The target is a rhodanese-like domain-containing protein from Paracoccaceae: MRMAHGRRVSALGLAASSVLLATSRLHVQARTIWSAGEAYDALLADRARVIDIRSREDWLETGVGARIWPISMHEDRFLDRVFATKTLTRDRTVGLICATGGRSGSVMPALQRAGCDGYADISEGMLGSRRRTGWLAAGMPVVSLGAAITSLPEELS

The starting design is a 94-residue minibinder: MEDFDFGDEDFNRLHRAFKRLFQYADDDEDDEEELERQMSKVFSLMAAVMSKPDPGEDESKEDVQKKQFRKDMLQIYMDELKKWFRRRRRRRRR

Predicted complex (target, then binder):
């Protein structure tokens, strides 16, 4: 399933995000948006963990970012795995990345509204757009899906 | 309603139901009534889950946060399903 190719979904997601921000402005004051380069720097410095919430088909098509855990919002146990990721990482930030920022941009306000701290949105995604570079075009490394799955902690499988 | 536990198992069950429903709808044309029955069941389950009062006693802050996030995620999935259903109905009216 190629979920990342919906350009009109991204536009609707942006409109919905604006409304959510307006209703949750008291909760949206911390810096929670990272570029791909900032995310990779944080991964190398062991200051973050990152989960790729795209579909399995998307992961097969592009690979998964190096040091990123494939945890799809479209598969079973997504919420269990999100919370387990935060538990495993303690003081580290958990970054979310999707294809172009639409899905992570919907999930981030939901986390913030629930009072769940310690997450960041890698809003440019894997693919980027006309105004955003994205993980791939920025030259950040990728690995095969098989390699990414092998690196998953047992708690997240 | 006693069969529903608002923990991770309830969410996973609903998530699988959403996934099956999307896959079922892609298979084809013949089962419009069955598709609408499955949609109605999903909507009814969502309404029941979303209307349940929050437990106010002896729950940790983390447990309350998880339950709120589960409800928000279910609403995100439901919104996607509604968009899909509206698009399918437009195609059928042609």
């Amino acid at each position: 399933m190629r979920m990342a190719h919906g350009r009109r979904v991204s536009a609707l997601g942006l409109a919905a995000s604006s409304v959510l921000l307006a209703t949750s402005r008291l909760h949206v004051q911390a810096r929670t948006i990272w570029s791909a380069g900032e995310a990779y720097d944080a991964l190398l410095a062991d200051r973050a963990r990152v989960i790729d919430i795209r579909s399995r088909e998307d992961w097969l098509e592009t690979g998964v970012g190096a040091r990123i855990w494939p945890i799809s919002m479209h598969e079973d146990r997504f919420l269990d795995r999100v919370f387990a990721t935060k538990t495993l990482t303690r003081d580290r930030t958990v970054g979310l990345i999707c294809a172009t920022g639409g899905r992570s941009g919907s999930v981030m306000p939901a986390l913030q509204r629930a009072g769940c701290d310690g997450y960041a949105d890698i809003s440019e995604g894997m693919l980027g757009s006309r105004r955003r570079t994205g993980w791939l075009a920025a030259g950040m490394p990728v690995v095969s899906l098989g390699a990414a799955i092998t690196s998953l902690p047992e708690e997240l499988s | 309603m006693e069969d529903f536990d608002f923990g991770d198992e309830d969410f996973n069950r609903l998530h699988r139901a959403f996934k099956r429903l999307f896959q079922y709808a892609d298979d084809d044309e013949d089962d419009e009534e069955e598709l609408e029955r499955q949609m109605s069941k999903v909507f009814s389950l969502m309404a029941a889950v979303m209307s349940k009062p929050d437990p106010g006693e002896d729950e940790s802050k983390e447990d309350v946060q998880k339950k709120q996030f589960r409800k928000d995620m279910l609403q995100i999935y439901m919104d996607e399903l509604k968009k899909w259903f509206r698009r399918r109905r437009r195609r059928r009216r042609r």

The site has two neighbouring parts. One is a largely hydrophobic surface formed by the target's helical residues Leu79, Phe83, Val107, Ala110 and Leu111, with Arg113 at its rim. The other is a more polar loop, from Met73 to Asp76. Binder helix 3 lies across the hydrophobic surface, and helix 1 sits by the loop. All structures and binding outcomes here come from computation rather than experiment. Each round makes one change to the baseline, the best design so far.

## Round 1: Gln65 to Glu

Computationally, the binder carrying Gln65 to Glu binds far less favorably than the baseline. Gln65, in helix 3, hydrogen-bonds to the backbone of target Gly115 and packs against Cys116. The variant yields no reliable pose. Glutamate has a similar shape but is charged and lacks an amide donor, so it probably cannot keep that bond.

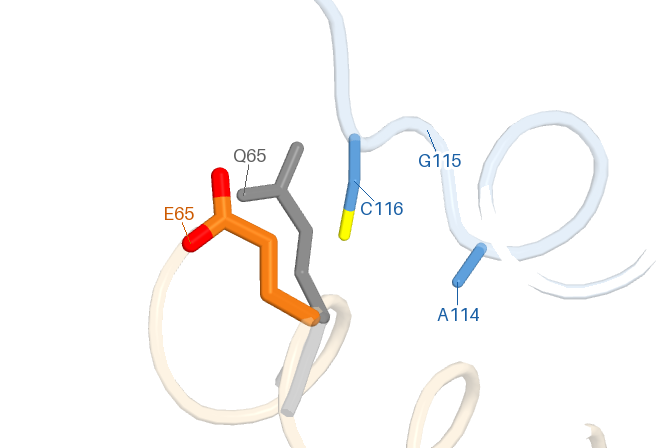
Gln65 to Glu on the baseline pose near target Gly115 and Cys116, with the old side chain gray, the new one orange and target residues blue. Each close-up shows one of several predicted models, with close polar atoms joined by dashes; the text counts only contacts that most of the models share.

## Round 2: Phe69 to Pro

Under Phe69 to Pro, predicted binding is much worse. Phe69 reaches from helix 3 to target Leu79, Phe83, Val107, Ala110 and Leu111. With proline, the binder cannot be placed with confidence. Proline likely both empties this hydrophobic patch and disrupts the helix.

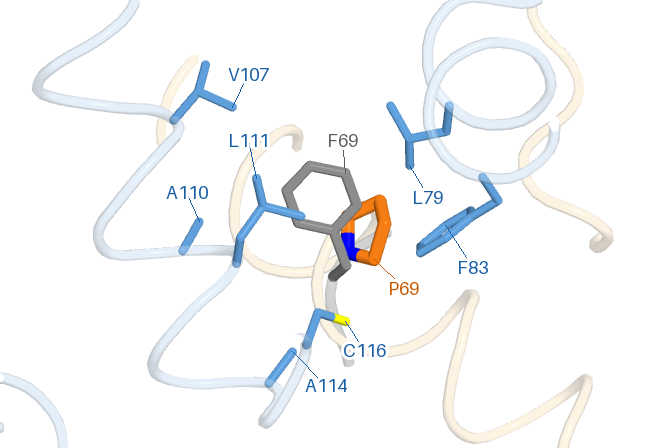
Phe69 to Pro on the baseline pose, among target Leu79, Phe83, Val107, Ala110 and Leu111.

## Round 3: His15 to Met

The binder bearing His15 to Met is predicted to engage the target more tightly than the baseline does. In helix 1, the histidine rests against target His74, whereas methionine lies against Asp76, and the pose shifts. A flexible, nonpolar chain may settle along the loop more easily than a ring. Met15 joins the baseline.

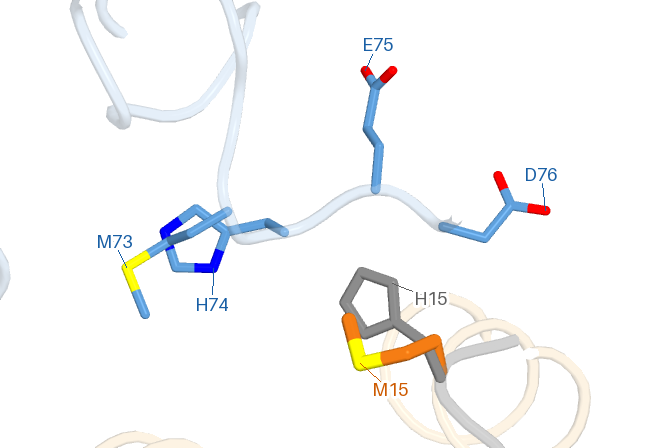
His15 to Met beside target His74 and Asp76.

## Round 4: Phe69 to Met

In the model, the binder carrying Phe69 to Met binds comparably to the baseline. Methionine keeps most of the ring's partners, trading target Val107 for Ala114, while binder Glu62 and Gln65 gain contact with Phe83. A long hydrophobic chain can apparently stand in for the ring. With no clear gain, Phe69 stays.

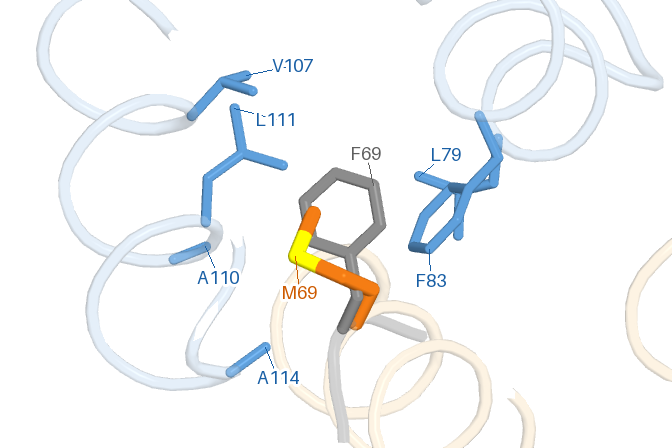
Phe69 to Met among target Leu79, Phe83, Val107 and Ala114.

## Round 5: Lys19 to Gln

Under Lys19 to Gln, predicted binding is much better. Lys19, in helix 1, only grazes target His74 and Glu75. Glutamine packs against Glu75 and hydrogen-bonds to the backbone of Asp76. Binder Phe22 and Tyr77 now also touch His74, and Glu80 hydrogen-bonds to it.

Binder Arg16 loses its salt bridge to Asp76, but binder Asp8 no longer sits near the like-charged target Asp80. The neutral amide seems to seat both helices against the loop. Gln19 is carried forward.

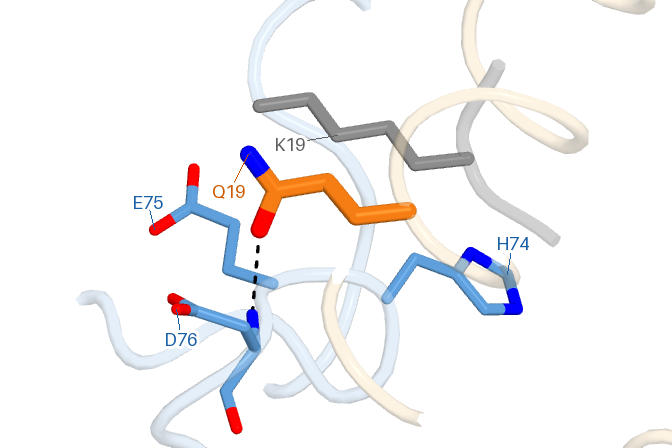
Lys19 to Gln beside target His74, Glu75 and Asp76.

## Round 6: Phe69 to Leu

The binder bearing Phe69 to Leu is predicted to engage the target less tightly than the baseline does. Leucine loses target Val107, as methionine does, but without gaining Ala114. Binder Gln19's backbone bond and Phe22's contact with His74 also disappear, though Arg16 regains its salt bridge. Leucine may be too short to span the patch, so Phe69 stays.

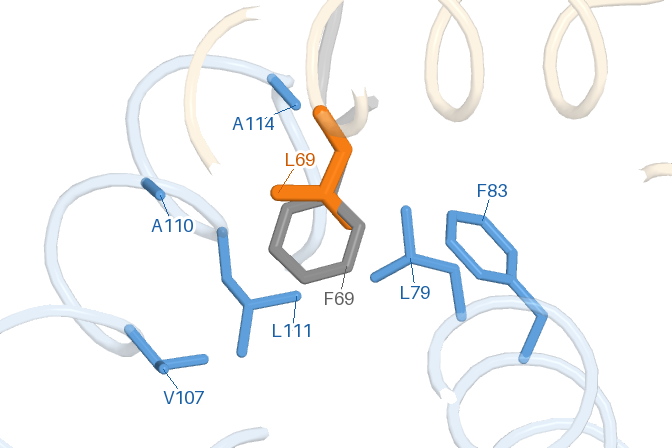
Phe69 to Leu among target Leu79, Phe83, Val107, Ala110 and Leu111.

## Round 7: Asp72 to Val

Computationally, the binder carrying Asp72 to Val falls far below the baseline. Asp72, in helix 3, packs against target Ala110 and forms a salt bridge with Arg113. Valine touches both but cannot pair with the charge. The pose shifts, and binder Met15, Arg16 and Gln19 lose loop contacts. Aspartate's particular fit at this rim may help position the whole binder.

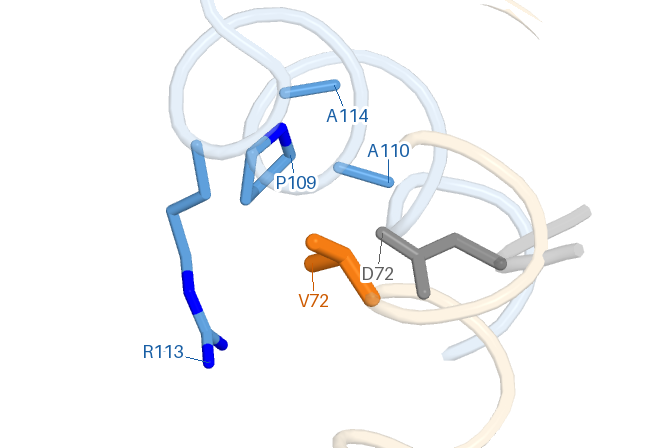
Asp72 to Val beside target Ala110 and Arg113.

## Round 8: Phe69 to Tyr

Under Phe69 to Tyr, predicted binding is much worse, and no dependable pose emerges. Tyrosine adds only a hydroxyl, but the hydrophobic patch around target Leu79, Val107 and Leu111 probably offers it neither room nor a hydrogen-bond partner.

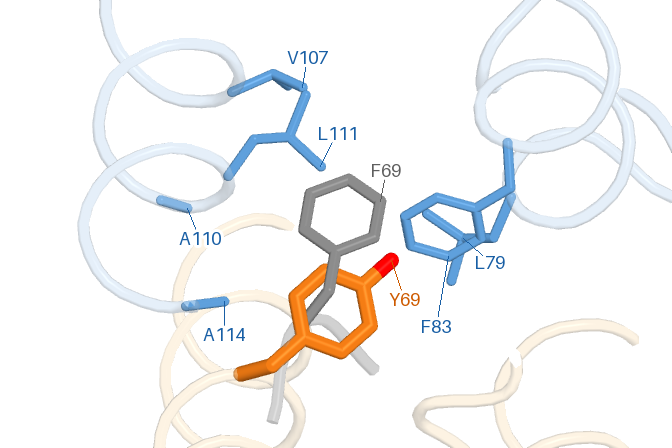
Phe69 to Tyr among target Leu79, Phe83, Val107 and Leu111.

## Round 9: Met15 to Tyr

The binder bearing Met15 to Tyr is expected to engage the target far less tightly than the baseline does. Met15 by now touches both target Asp76 and Leu79, while tyrosine keeps only Leu79. Binder Arg16 and Gln19 lose loop contacts too, including the backbone hydrogen bond. The bulky ring plausibly props helix 1 away from the loop.

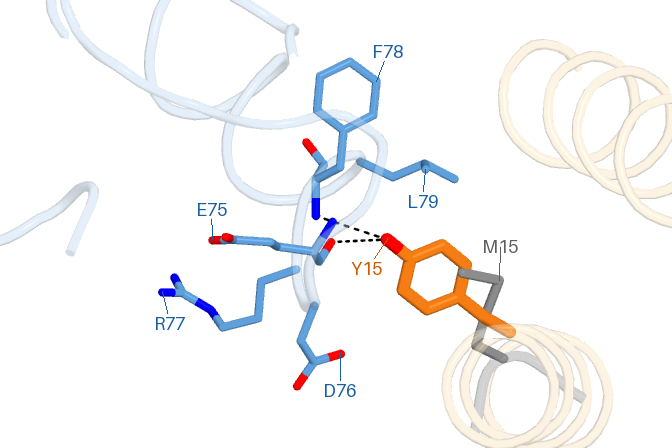
Met15 to Tyr near target Asp76 and Leu79, with the baseline binder laid onto the new pose.

## Round 10: Lys66 to Tyr

In the model, the binder carrying Lys66 to Tyr binds comparably to the baseline. Lys66, in helix 3, lies against target Phe83. Tyrosine adds Leu79, and the binder's N-terminus picks up new contacts. However, binder Gln19 loses its backbone bond and Phe22 leaves His74. Gains and losses may cancel, and Lys66 stays.

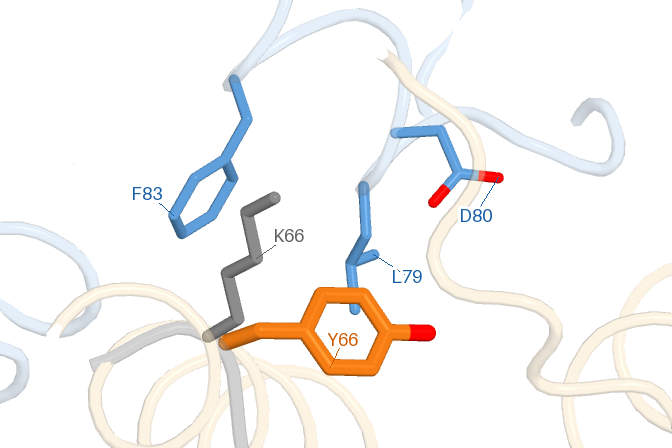
Lys66 to Tyr beside target Leu79 and Phe83.

## Round 11: Ile76 to Gly

Under Ile76 to Gly, predicted binding is much worse. Binder Ile76 packs against target Ser106, whereas glycine makes no lasting contact. The pose shifts, and binder Phe11, Met15 and Arg16 lose contacts. Glycine probably both leaves a gap and loosens helix 3.

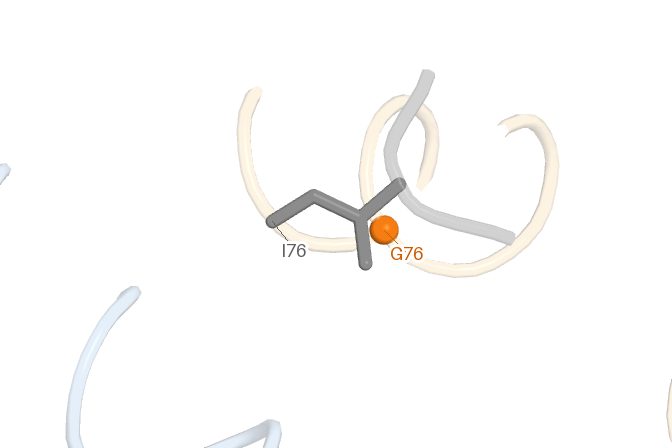
Ile76 to Gly, with the baseline binder laid onto the new pose and no target residue close enough to draw.

## Round 12: Glu80 to Lys

The binder bearing Glu80 to Lys is predicted to engage the target far less tightly than the baseline does. Binder Glu80, in helix 3, hydrogen-bonds to target His74 and forms a salt bridge with Arg103. Lysine gives no trustworthy pose. It likely forfeits the His74 bond while bringing a positive charge toward the arginine.

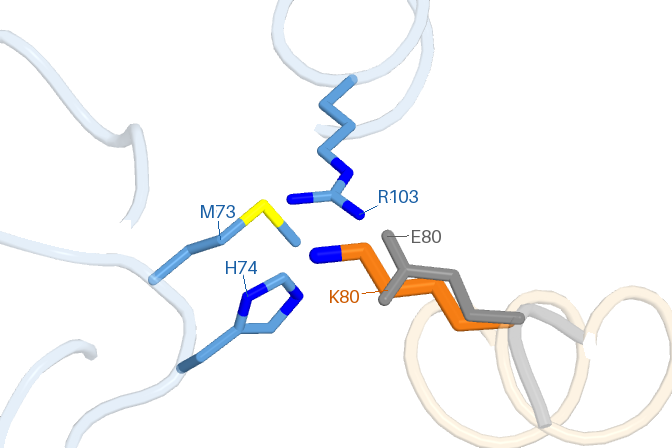
Glu80 to Lys on the baseline pose, near target His74 and Arg103.

## Round 13: Asn12 to Lys

Computationally, the binder carrying Asn12 to Lys binds more favorably than the baseline. Asn12, in helix 1, has by now lost its original hydrogen bond to the backbone of target Arg77, and lysine makes no persistent contact either. Binder Gln19 gains packing against Asp76. Attraction toward the target's acidic residues could contribute, but the contacts do not settle the cause. Lys12 is kept.

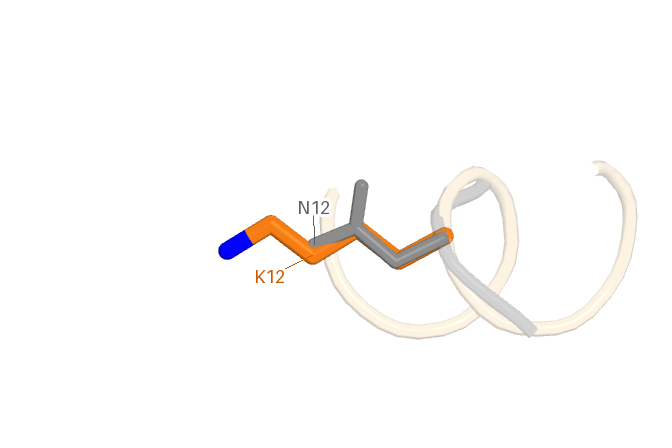
Asn12 to Lys, with no target residue close enough to draw.

## Round 14: Glu80 to Asp

Under Glu80 to Asp, predicted binding is much worse. In this baseline, Glu80's steady contact is its hydrogen bond to target His74. Aspartate, one carbon shorter, pairs with Arg103 instead. Binder Gln19 loses its hold on Asp76, and Phe22 leaves His74. Reaching His74 therefore seems to matter more than simply supplying a negative charge.

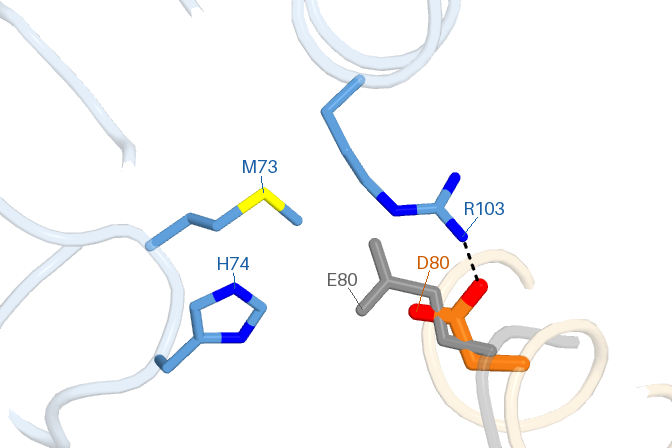
Glu80 to Asp near target His74 and Arg103.

## Round 15: Asp72 to Glu

The binder bearing Asp72 to Glu is expected to engage the target far less tightly than the baseline does. Glutamate keeps both the target Ala110 contact and the Arg113 salt bridge, so charge alone is not enough. Binder Gln19 loses packing on Asp76, and Asp8 again approaches target Asp80, although Lys12 pairs with that acid. The extra length may nudge the binder out of place, but the contacts explain this large drop only partly.

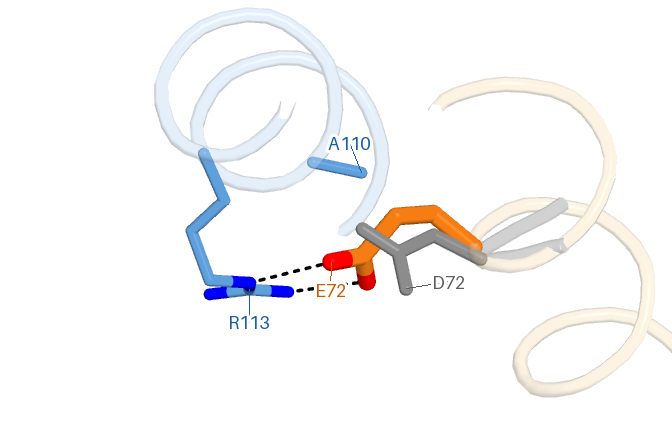
Asp72 to Glu beside target Ala110 and Arg113.

## Round 16: Phe22 to Tyr

In the model, the binder carrying Phe22 to Tyr binds less favorably than the baseline. Either ring packs from helix 1 against target His74, so the contacts do not account for the loss. The hydroxyl may give up water without finding a new partner.

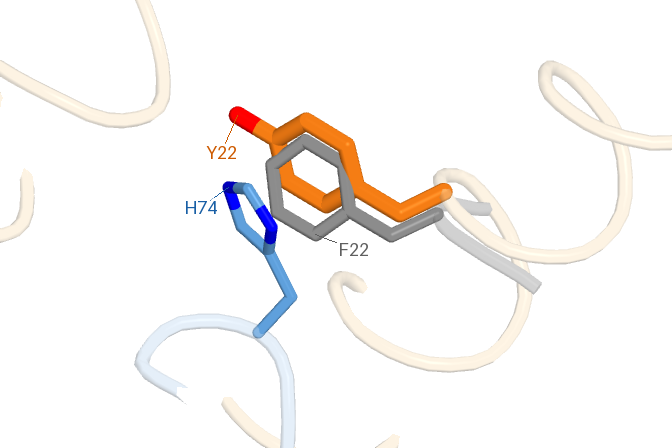
Phe22 to Tyr beside target His74.

## Round 17: Val49 to Ile

Under Val49 to Ile, predicted binding is much worse. This position is in helix 2, and neither side chain makes lasting contact with the target. Yet binder Gln19 loses its contacts with Glu75 and Asp76, while Lys12 meets target Asp76 and Asp80. The extra carbon may alter how the binder's helices pack together, displacing helix 1.

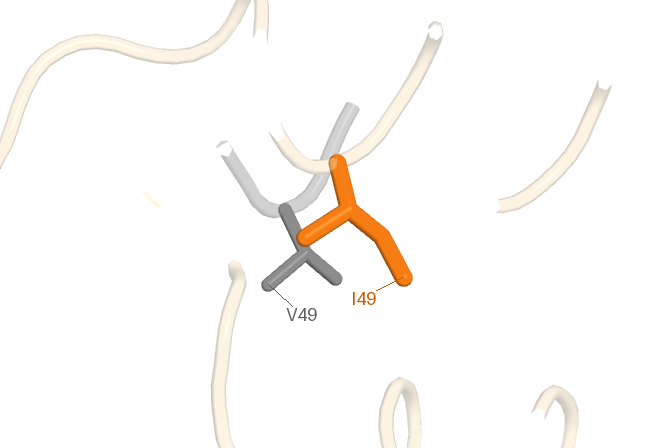
Val49 to Ile, with no target residue close enough to draw.

## Round 18: Phe69 to Asp

The binder bearing Phe69 to Asp is predicted to engage the target far less tightly than the baseline does, and no convincing pose is found. A short, charged side chain would leave the target's hydrophobic patch unfilled and be costly to bury.

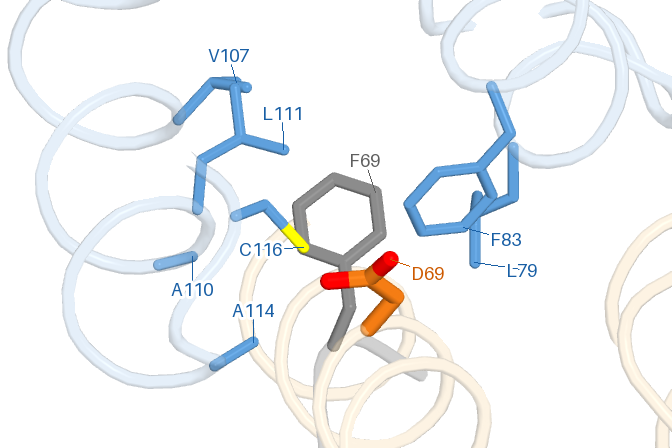
Phe69 to Asp on the baseline pose, among target Leu79, Phe83, Val107 and Leu111.

## What the target wants

The best design comes from round 13 and combines His15 to Met, Lys19 to Gln and Asn12 to Lys. Its interface is modelled with confidence, and its predicted binding is far better than that of the starting design.

Its sequence is: MEDFDFGDEDFKRLMRAFQRLFQYADDDEDDEEELERQMSKVFSLMAAVMSKPDPGEDESKEDVQKKQFRKDMLQIYMDELKKWFRRRRRRRRR

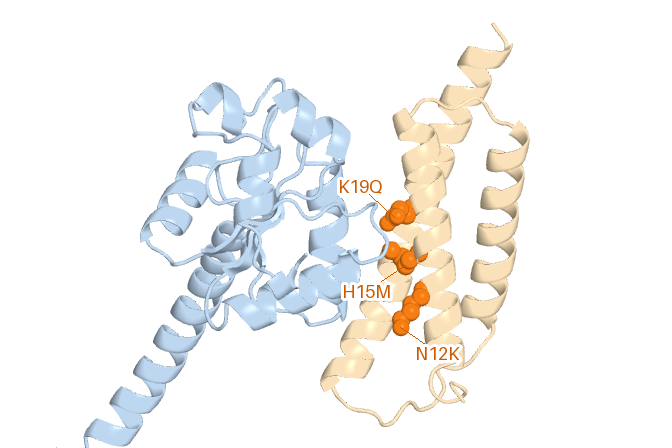
The final complex, with the target pale blue, the binder pale orange and side chains that differ from the start as orange spheres.

On helix 3, the predictions favor a large, nonpolar side chain at binder position 69, covering the patch around target Leu79, Phe83 and Leu111. Phenylalanine or methionine suits it, leucine less so, and tyrosine, aspartate and proline do poorly. Around it, they favor glutamine at 65 for the Gly115 backbone, a short acid at 72 for Arg113, isoleucine's bulk at 76 against Ser106, and a longer acid at 80 for His74. Position 66 accepts lysine or tyrosine.

On helix 1, the predictions favor flexible methionine at 15, a neutral amide at 19 for the target's Asp76 backbone, and phenylalanine at 22 against His74. Lysine at 12 helps without steady contact.

They argue against tyrosine at 15 or 22, an acid at 65, glycine at 76, lysine at 80 and extra bulk at 49. Above all, they favor holding the hydrophobic patch and the loop together, since even conservative swaps and new salt bridges tend to fare badly when the grip on the loop slips.